Side-chain substitutions in a minibinder against SmtA

The target was the SmtA protein from Pseudomonas syringae group pathovars incertae sedis.

Target sequence: MVLCHAVLEWLAEPYSILPVLRRLTQDDGWLSLAFYNRDALIYRNLLKGHFRKMRKNDMAGEKQSLTPQQPLDPRELATQLDGLWQVETRSGVRVFHDYMPLEFQARAELTDLLEMELAHRRHPAFAGLGRYLHWMCRPV

Starting binder sequence: MIEIEVDDERFSRVYYAFRKDENGKLRPGLYVVADPKSDDFEDIDKAPYILFFKVLNLLDKYN

A model of the two together, with the target as the first chain:
């Protein structure tokens, strides 16, 4: 199994690695793809009342970076996978954890958080709010 | 880049790479190679998710 967790959003050309990952993966193998979710960044900024930032379409949160780090649009990534990868399952990672009040987050046991996140990772209302998205992929 | 061997019972071998951002905080790195112990779909589907979740929590404590 090849893991590509939180890698694409750090690359100057995020989708250029997808053919490389195909060459590294056996025909009967898996790719575990996890990436920083643009929809979650939008949702967090709205919850924080960052309305001026939202009007400017500034999703990166950083204007100057030597290494680009932007969340990915899941719909655009899906089009980039077409012809190389078949997405078998889609989950959200941290669908509620990062939205918790910090006091409750600090008090929560890691095993309880993992259990609840795992149980709700594909919930239709929550999955798209995950700070990261996790896609299990097969080579086409 | 800092490579750490991660001990997880669902994998016979897994390495996780970390990278510092421009603010000096550790973030998940470029790639890892993993050898899952099970070939069952339910285990293959859950194992990397659970691993990533644990890594994110470790990074939160580190940063």
């Amino acid at each position: 199994m090849v893991l590509c967790h939180a890698v694409l959003e750090w690359l100057a050309e995020p989708y250029s690695i997808l053919p490389v990952l195909r060459r590294l993966t056996q025909d009967d193998g898996w790719l575990s793809l996890a990436f920083y979710n643009r929809d979650a960044l939008i949702y967090r900024n709205l919850l924080k009342g960052h309305f001026r930032k939202m009007r400017k379409n500034d999703m990166a949160g950083e204007k100057q970076s030597l290494t680009p780090q932007q969340p990915l649009d899941p719909r655009e990534l899906a089009t980039q996978l077409d012809g190389l990868w078949q997405v078998e399952t889609r989950s959200g990672v941290r669908v509620f954890h990062d939205y918790m009040p910090l006091e409750f987050q600090a008090r929560a046991e890691l095993t309880d958080l993992l259990e609840m996140e795992l149980a709700h990772r594909r919930h239709p209302a929550f999955a798209g709010l995950g700070r990261y998205l996790h896609w299990m992929c097969r080579p086409v | 880049m800092i490579e750490i061997e991660v001990d997880d019972e669902r994998f016979s071998r897994v390495y996780y790479a970390f990278r510092k951002d421009e603010n000096g905080k550790l973030r998940p790195g470029l790639y890892v190679v993993a050898d899952p112990k099970s070939d069952d779909f339910e285990d293959i589907d859950k194992a990397p998710y659970i691993l990533f979740f644990k890594v994110l929590n470790l990074l939160d404590k580190y940063n």

Nothing here was measured experimentally; all structures and binding effects were predicted by computation.

The first step applied p.Arg19Gly and p.Pro28Val to the starting binder, the initial template. Arg19 had no steady partner, while Pro28 rested against target Ala6. The variant scored below the template. Val28 only grazed Ala6, and glycine may have loosened the binder's second strand.

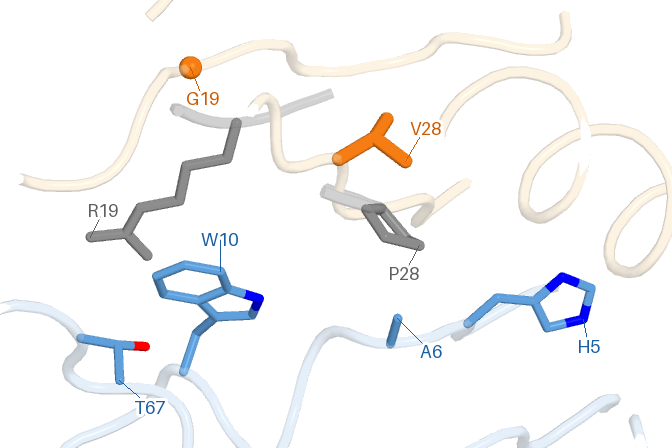
Substitutions p.Pro28Val and p.Arg19Gly (old side chains gray, new orange) with target His5, Ala6 and Trp10 (blue). These views use one predicted model apiece and draw its polar contacts as dashes; the text goes by what most predictions agree on, which may be fewer bonds.

Step two introduced p.Phe52Met and p.Leu56Pro into the binder's helix. Phe52 had nestled among target His5, Ala6, Ala34, Val93 and Tyr132, and Leu56 against Arg94 and Tyr132. The predicted effect was strongly negative. The binder could not be placed reliably, perhaps because proline, lacking an amide hydrogen, disrupted the helix.

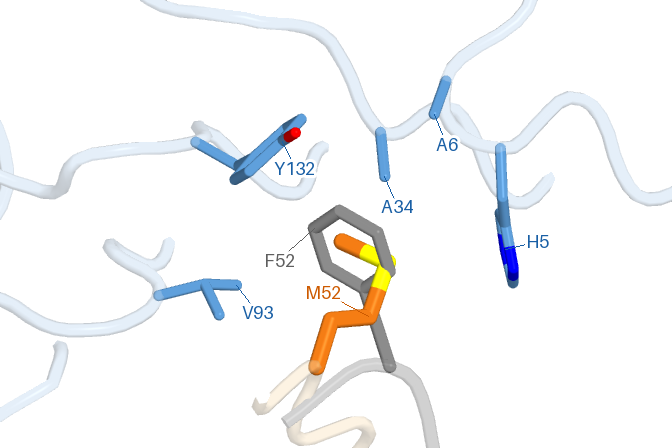
Substitution p.Phe52Met among target His5, Ala6, Ala34, Val93 and Tyr132.

Step three paired p.Glu22Trp with p.Ala34Tyr. Glu22 had brushed target Leu66, while binder Ala34 touched target Leu3 and shared a backbone hydrogen bond with Met1. The modelled interaction got weaker. Trp22 found no steady partner. Tyr34 contacted Met1 and Leu3, but binder Val32 lost its backbone bond to Leu3, suggesting that the bulky ring disturbed strand pairing.

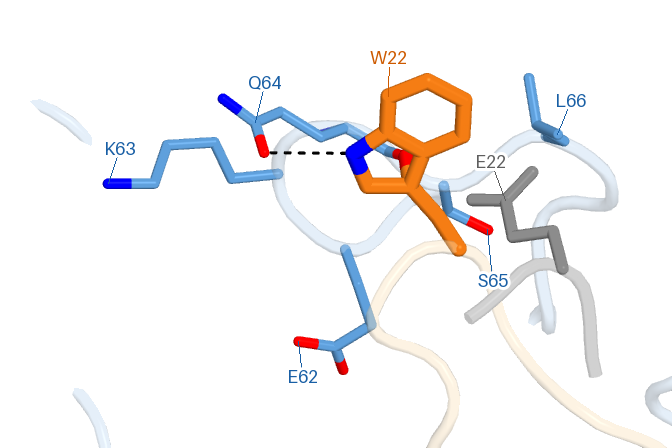
Substitution p.Glu22Trp with target Glu62 through Leu66.

In step four, p.Pro36Ala and p.Ile44Ala trimmed two residues lying against target Met1; Ile44 also met Trp30. This design was expected to be a weaker binder. Ala44 still reached Trp30, but neither alanine held Met1, so less nonpolar surface was probably buried.

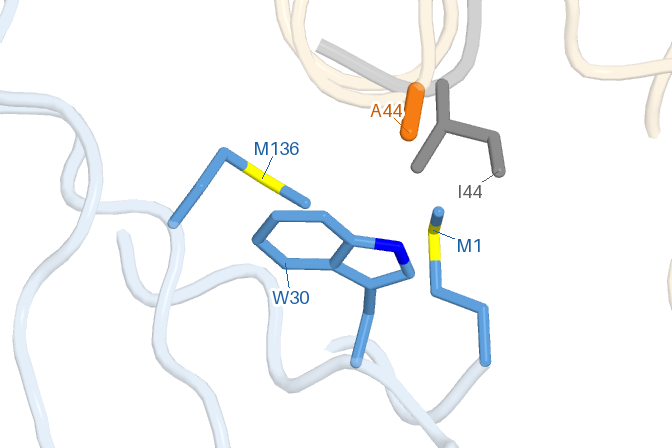
Substitution p.Ile44Ala with target Met1, Trp30 and Met136.

Step five combined p.Glu22His, in the loop near target Leu66, with p.Asp60Asn, whose aspartate had formed a salt bridge with target Arg94. The predicted effect was negative. His22 had no lasting contact, and neutral Asn60 scarcely reached Arg94. The missing charge pair was a plausible cause, although backbone bonds to target Met1 and Leu3 also disappeared.

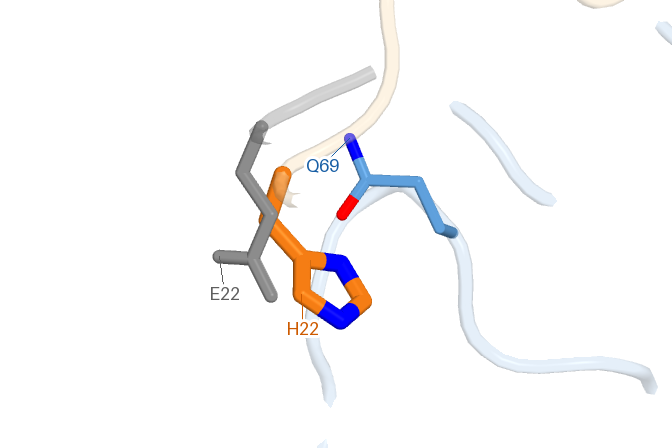
Substitution p.Glu22His with target Gln69, the old binder superimposed on the new pose.

Step six made p.Leu30Ser and p.Tyr31Val in a binder loop. Both original residues had skimmed target Val7, and Tyr31 also Leu3. The variant was predicted to bind more tightly and became the template. Ser30 remained marginal, whereas Val31 settled against target Cys4 and Leu21. A compact, branched side chain probably suited this nonpolar patch better, though neither substitution was tested alone.

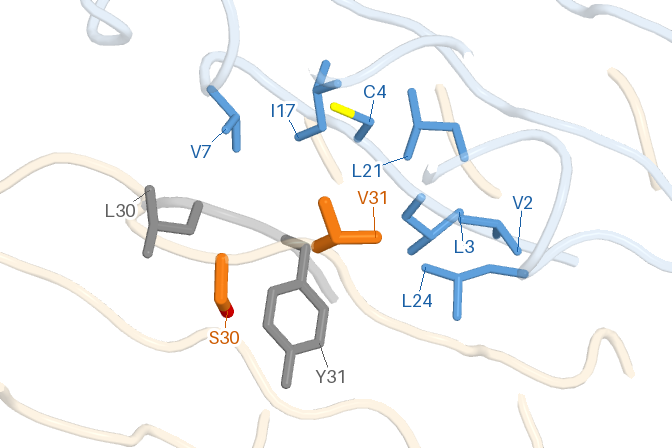
Substitutions p.Tyr31Val and p.Leu30Ser with target Leu3, Cys4, Val7 and Leu21.

Step seven tried p.Tyr16Phe and p.Ile50Thr. Tyr16 had hydrogen-bonded to target His5, and Ile50 had leaned on target Leu114. The design scored far below the template. Phe16, lacking the hydroxyl, lost His5, while Thr50 still met Leu114. Both the missing bond and a polar group beside leucine may have contributed.

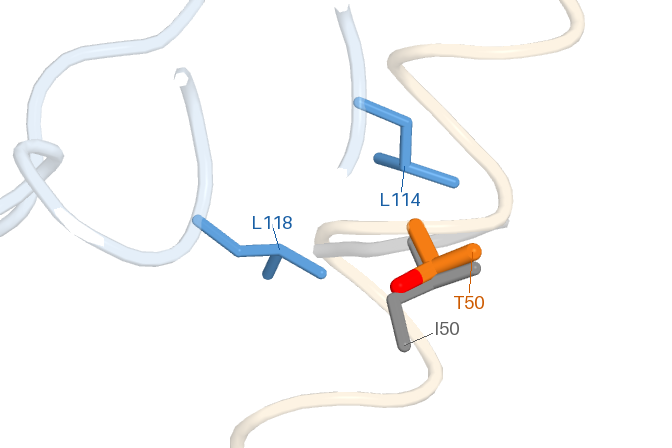
Substitution p.Ile50Thr with target Leu114 and Leu118.

Step eight brought p.Val33Arg and p.Asp45Phe. Val33 had lightly touched target Met1 and Val2; Asp45 had hydrogen-bonded to target Thr89 and formed salt bridges with Arg121 and Arg122. The modelled interaction got much weaker. Arg33 grazed Met1, and Phe45 lay against target Trp30, Thr89 and Met136. In this template, the new packing apparently failed to replace the polar bonds.

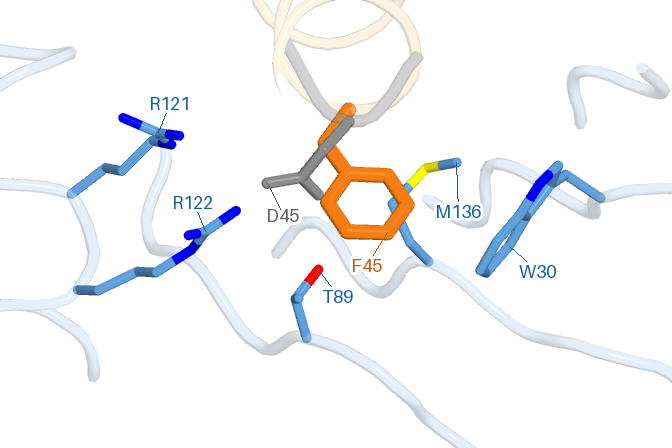
Substitution p.Asp45Phe with target Trp30, Thr89, Arg121, Arg122 and Met136.

Step nine joined p.Tyr16Phe, at the hydrogen-bond partner of target His5, with p.Arg19Ile, at a position without steady contact. The variant was predicted to bind more weakly. Ile19 gained nothing, and Phe16 merely brushed target Leu3, again suggesting that the hydroxyl mattered.

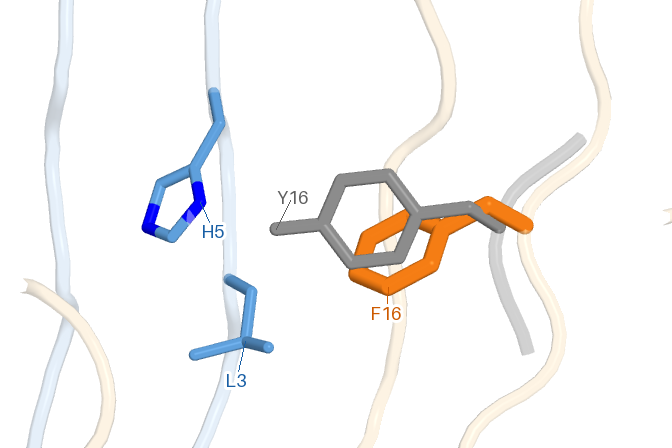
Substitution p.Tyr16Phe with target Leu3 and His5.

Step ten tested p.Gly29Ala and p.Pro48Ala. Gly29 had no regular partner, while Pro48, within the helix, pressed on target Met1, Ser32 and Met136. The design scored above the template and replaced it. Ala29 stayed clear of the target and Ala48 touched it only lightly, but binder Phe41 gained target Glu88 and Met136, and Phe11 gained Met1, as some other contacts lapsed. Alanine may have regularized the helix, stiffened the loop, or both.

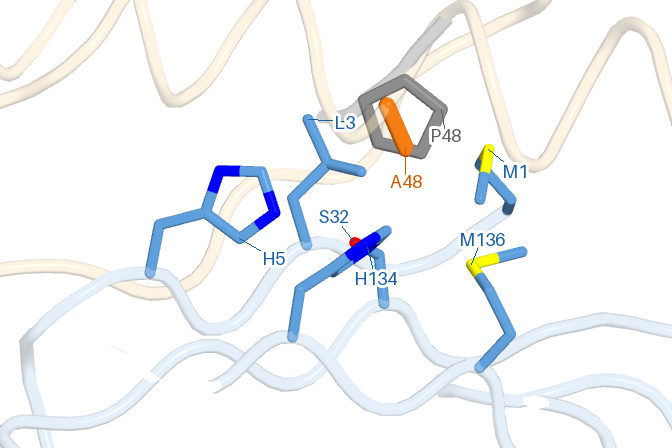
Substitution p.Pro48Ala with target Met1, His5, Ser32, His134 and Met136.

Step eleven coupled p.Val33Arg with p.Lys46Glu. Val33 had skimmed target Met1, and Lys46 had rested on target Leu118. The predicted effect was negative. Both contacts persisted, although binder Leu56 lost target Arg94. The contacts at the substituted positions offered no clear explanation.

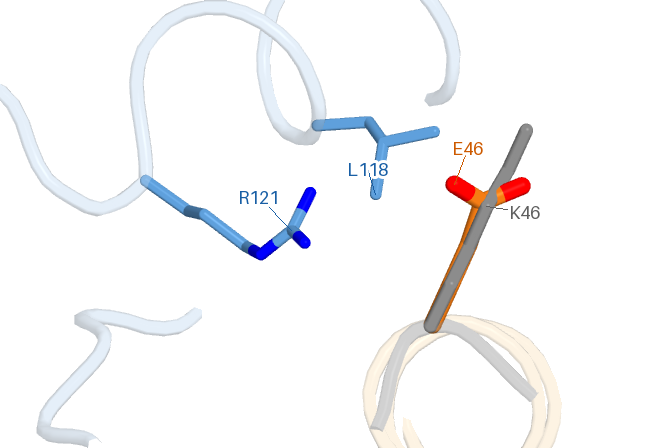
Substitution p.Lys46Glu with target Leu118 and Arg121.

Step twelve applied p.Val33Arg and p.Asp45Phe to the current template, where Val33 grazed target Met1 and Asp45 engaged Thr89, Arg121, Arg122 and Met136. The modelled interaction was essentially unchanged, and the template was kept. Arg33 brushed target Met1 and Leu24, while Phe45 again met Trp30, Thr89 and Met136. Since the same pair had been costly in step eight, the intervening alanines apparently helped accommodate it.

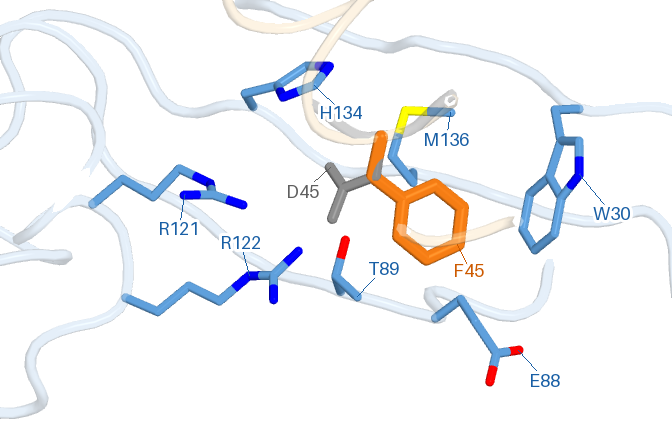
Substitution p.Asp45Phe with target Trp30, Glu88, Thr89, Arg121, Arg122 and Met136.

Step thirteen combined p.Val32Ala with p.Asp45Phe. Val32 had held target Leu3 through both backbone and side chain, and Asp45 had bridged the target arginines. A weaker binder was expected from this pair. Ala32 kept the backbone bond but lost the packing, while Phe45 sat as before. Comparison with step twelve pointed toward the loss of valine's methyl groups.

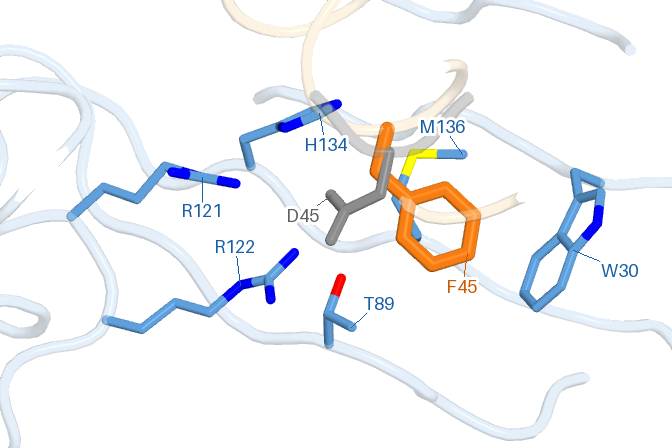
Substitution p.Asp45Phe with target Trp30, Thr89, His134 and Met136.

Step fourteen made p.Lys46Phe and p.Phe52Pro. Lys46 had touched target Leu118, and Phe52 had occupied the pocket lined by target Val93 and Tyr132. The variant was predicted to bind far more weakly. Phe46 retained Leu118, but Pro52 reached only target His5, Ala34 and His134. An underfilled pocket and a strained helix were likely causes.

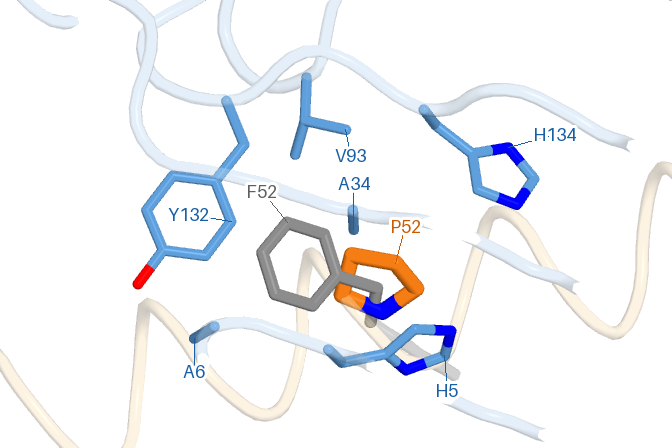
Substitution p.Phe52Pro with target His5, Ala34, Val93, Tyr132 and His134.

Step fifteen paired p.Asp35Glu, at a loop position without steady contact, with p.Asp45Phe, at the partner of target Thr89, Arg121 and Arg122. The design scored about level with the template, which was retained. Glu35 grazed target Met1. Phe45 covered target Trp30, Glu88, Thr89 and Met136, but binder Phe41 lost all of these except Trp30, suggesting that one ring largely displaced the other.

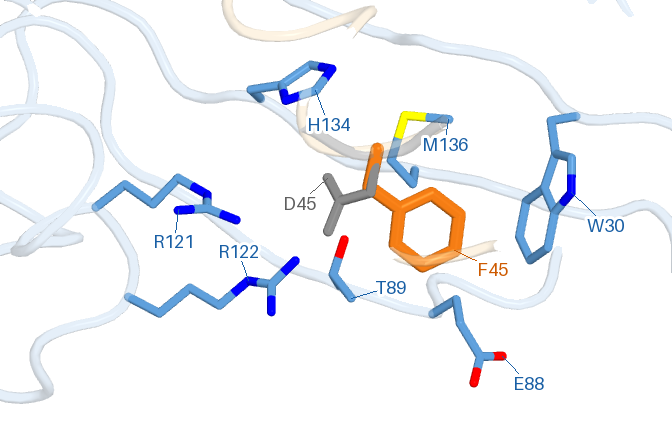
Substitution p.Asp45Phe with target Trp30, Glu88, Thr89 and Met136.

Step sixteen introduced p.Arg19Ile and p.Asn57His. Arg19 had no steady partner, whereas Asn57 hydrogen-bonded to target Arg94 and touched Leu110. The modelled interaction got weaker. Ile19 reached target Trp10, and His57 kept Leu110 but lost the Arg94 bond. That loss may have outweighed the gain, though p.Arg19Ile had also featured in the decline at step nine.

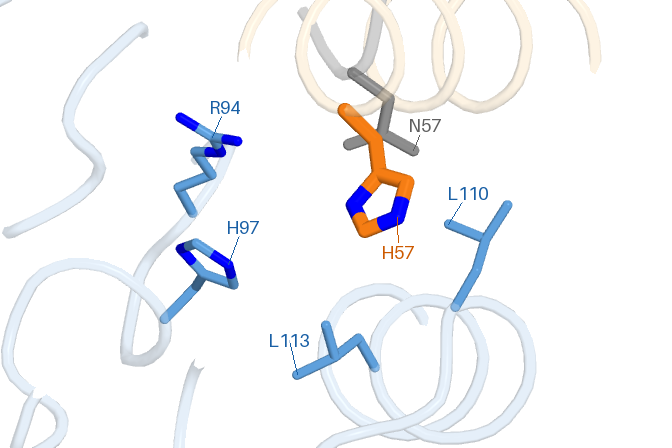
Substitution p.Asn57His with target Arg94, His97, Leu110 and Leu113.

The best design was the template from step ten, carrying p.Gly29Ala, p.Leu30Ser, p.Tyr31Val and p.Pro48Ala. It scored far above the starting binder, and its interface was predicted with confidence.

Final binder sequence: MIEIEVDDERFSRVYYAFRKDENGKLRPASVVVADPKSDDFEDIDKAAYILFFKVLNLLDKYN

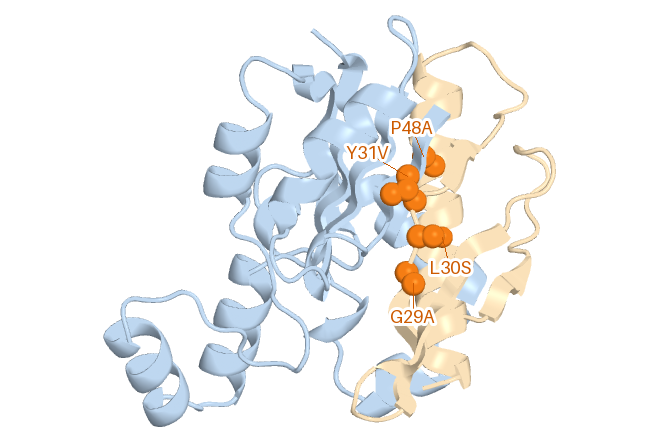
The final complex, with the target pale blue, the binder pale orange and the substituted side chains as orange spheres.

Against this target, the predictions favored a binder that paired a strand with target Met1 and Leu3 and laid a largely nonpolar helix face nearby. Around the strand, they preferred Val32, a small Ala34, and a compact Val31 against target Cys4 and Leu21, alongside Ala29 and Ser30. In the helix, aromatic Phe52 filled the pocket by target Val93 and Tyr132, supported by aliphatic Ile44, Ala48, Ile50 and Leu56. Binder Phe41, Tyr49 and Phe53 also made broad contacts but were never varied.

The predictions further favored polar partners: Tyr16 for target His5, and Asn57 and Asp60 for target Arg94. Binder Asp45 suited target Arg121 and Arg122, and designs with phenylalanine there at best broke even. Although substitutions were always tested in pairs, the computed trends argued against proline in the helix, trimming the nonpolar side chains at positions 32, 44 and 52, adding bulk at position 34, and removing the polar groups that met target His5 and Arg94.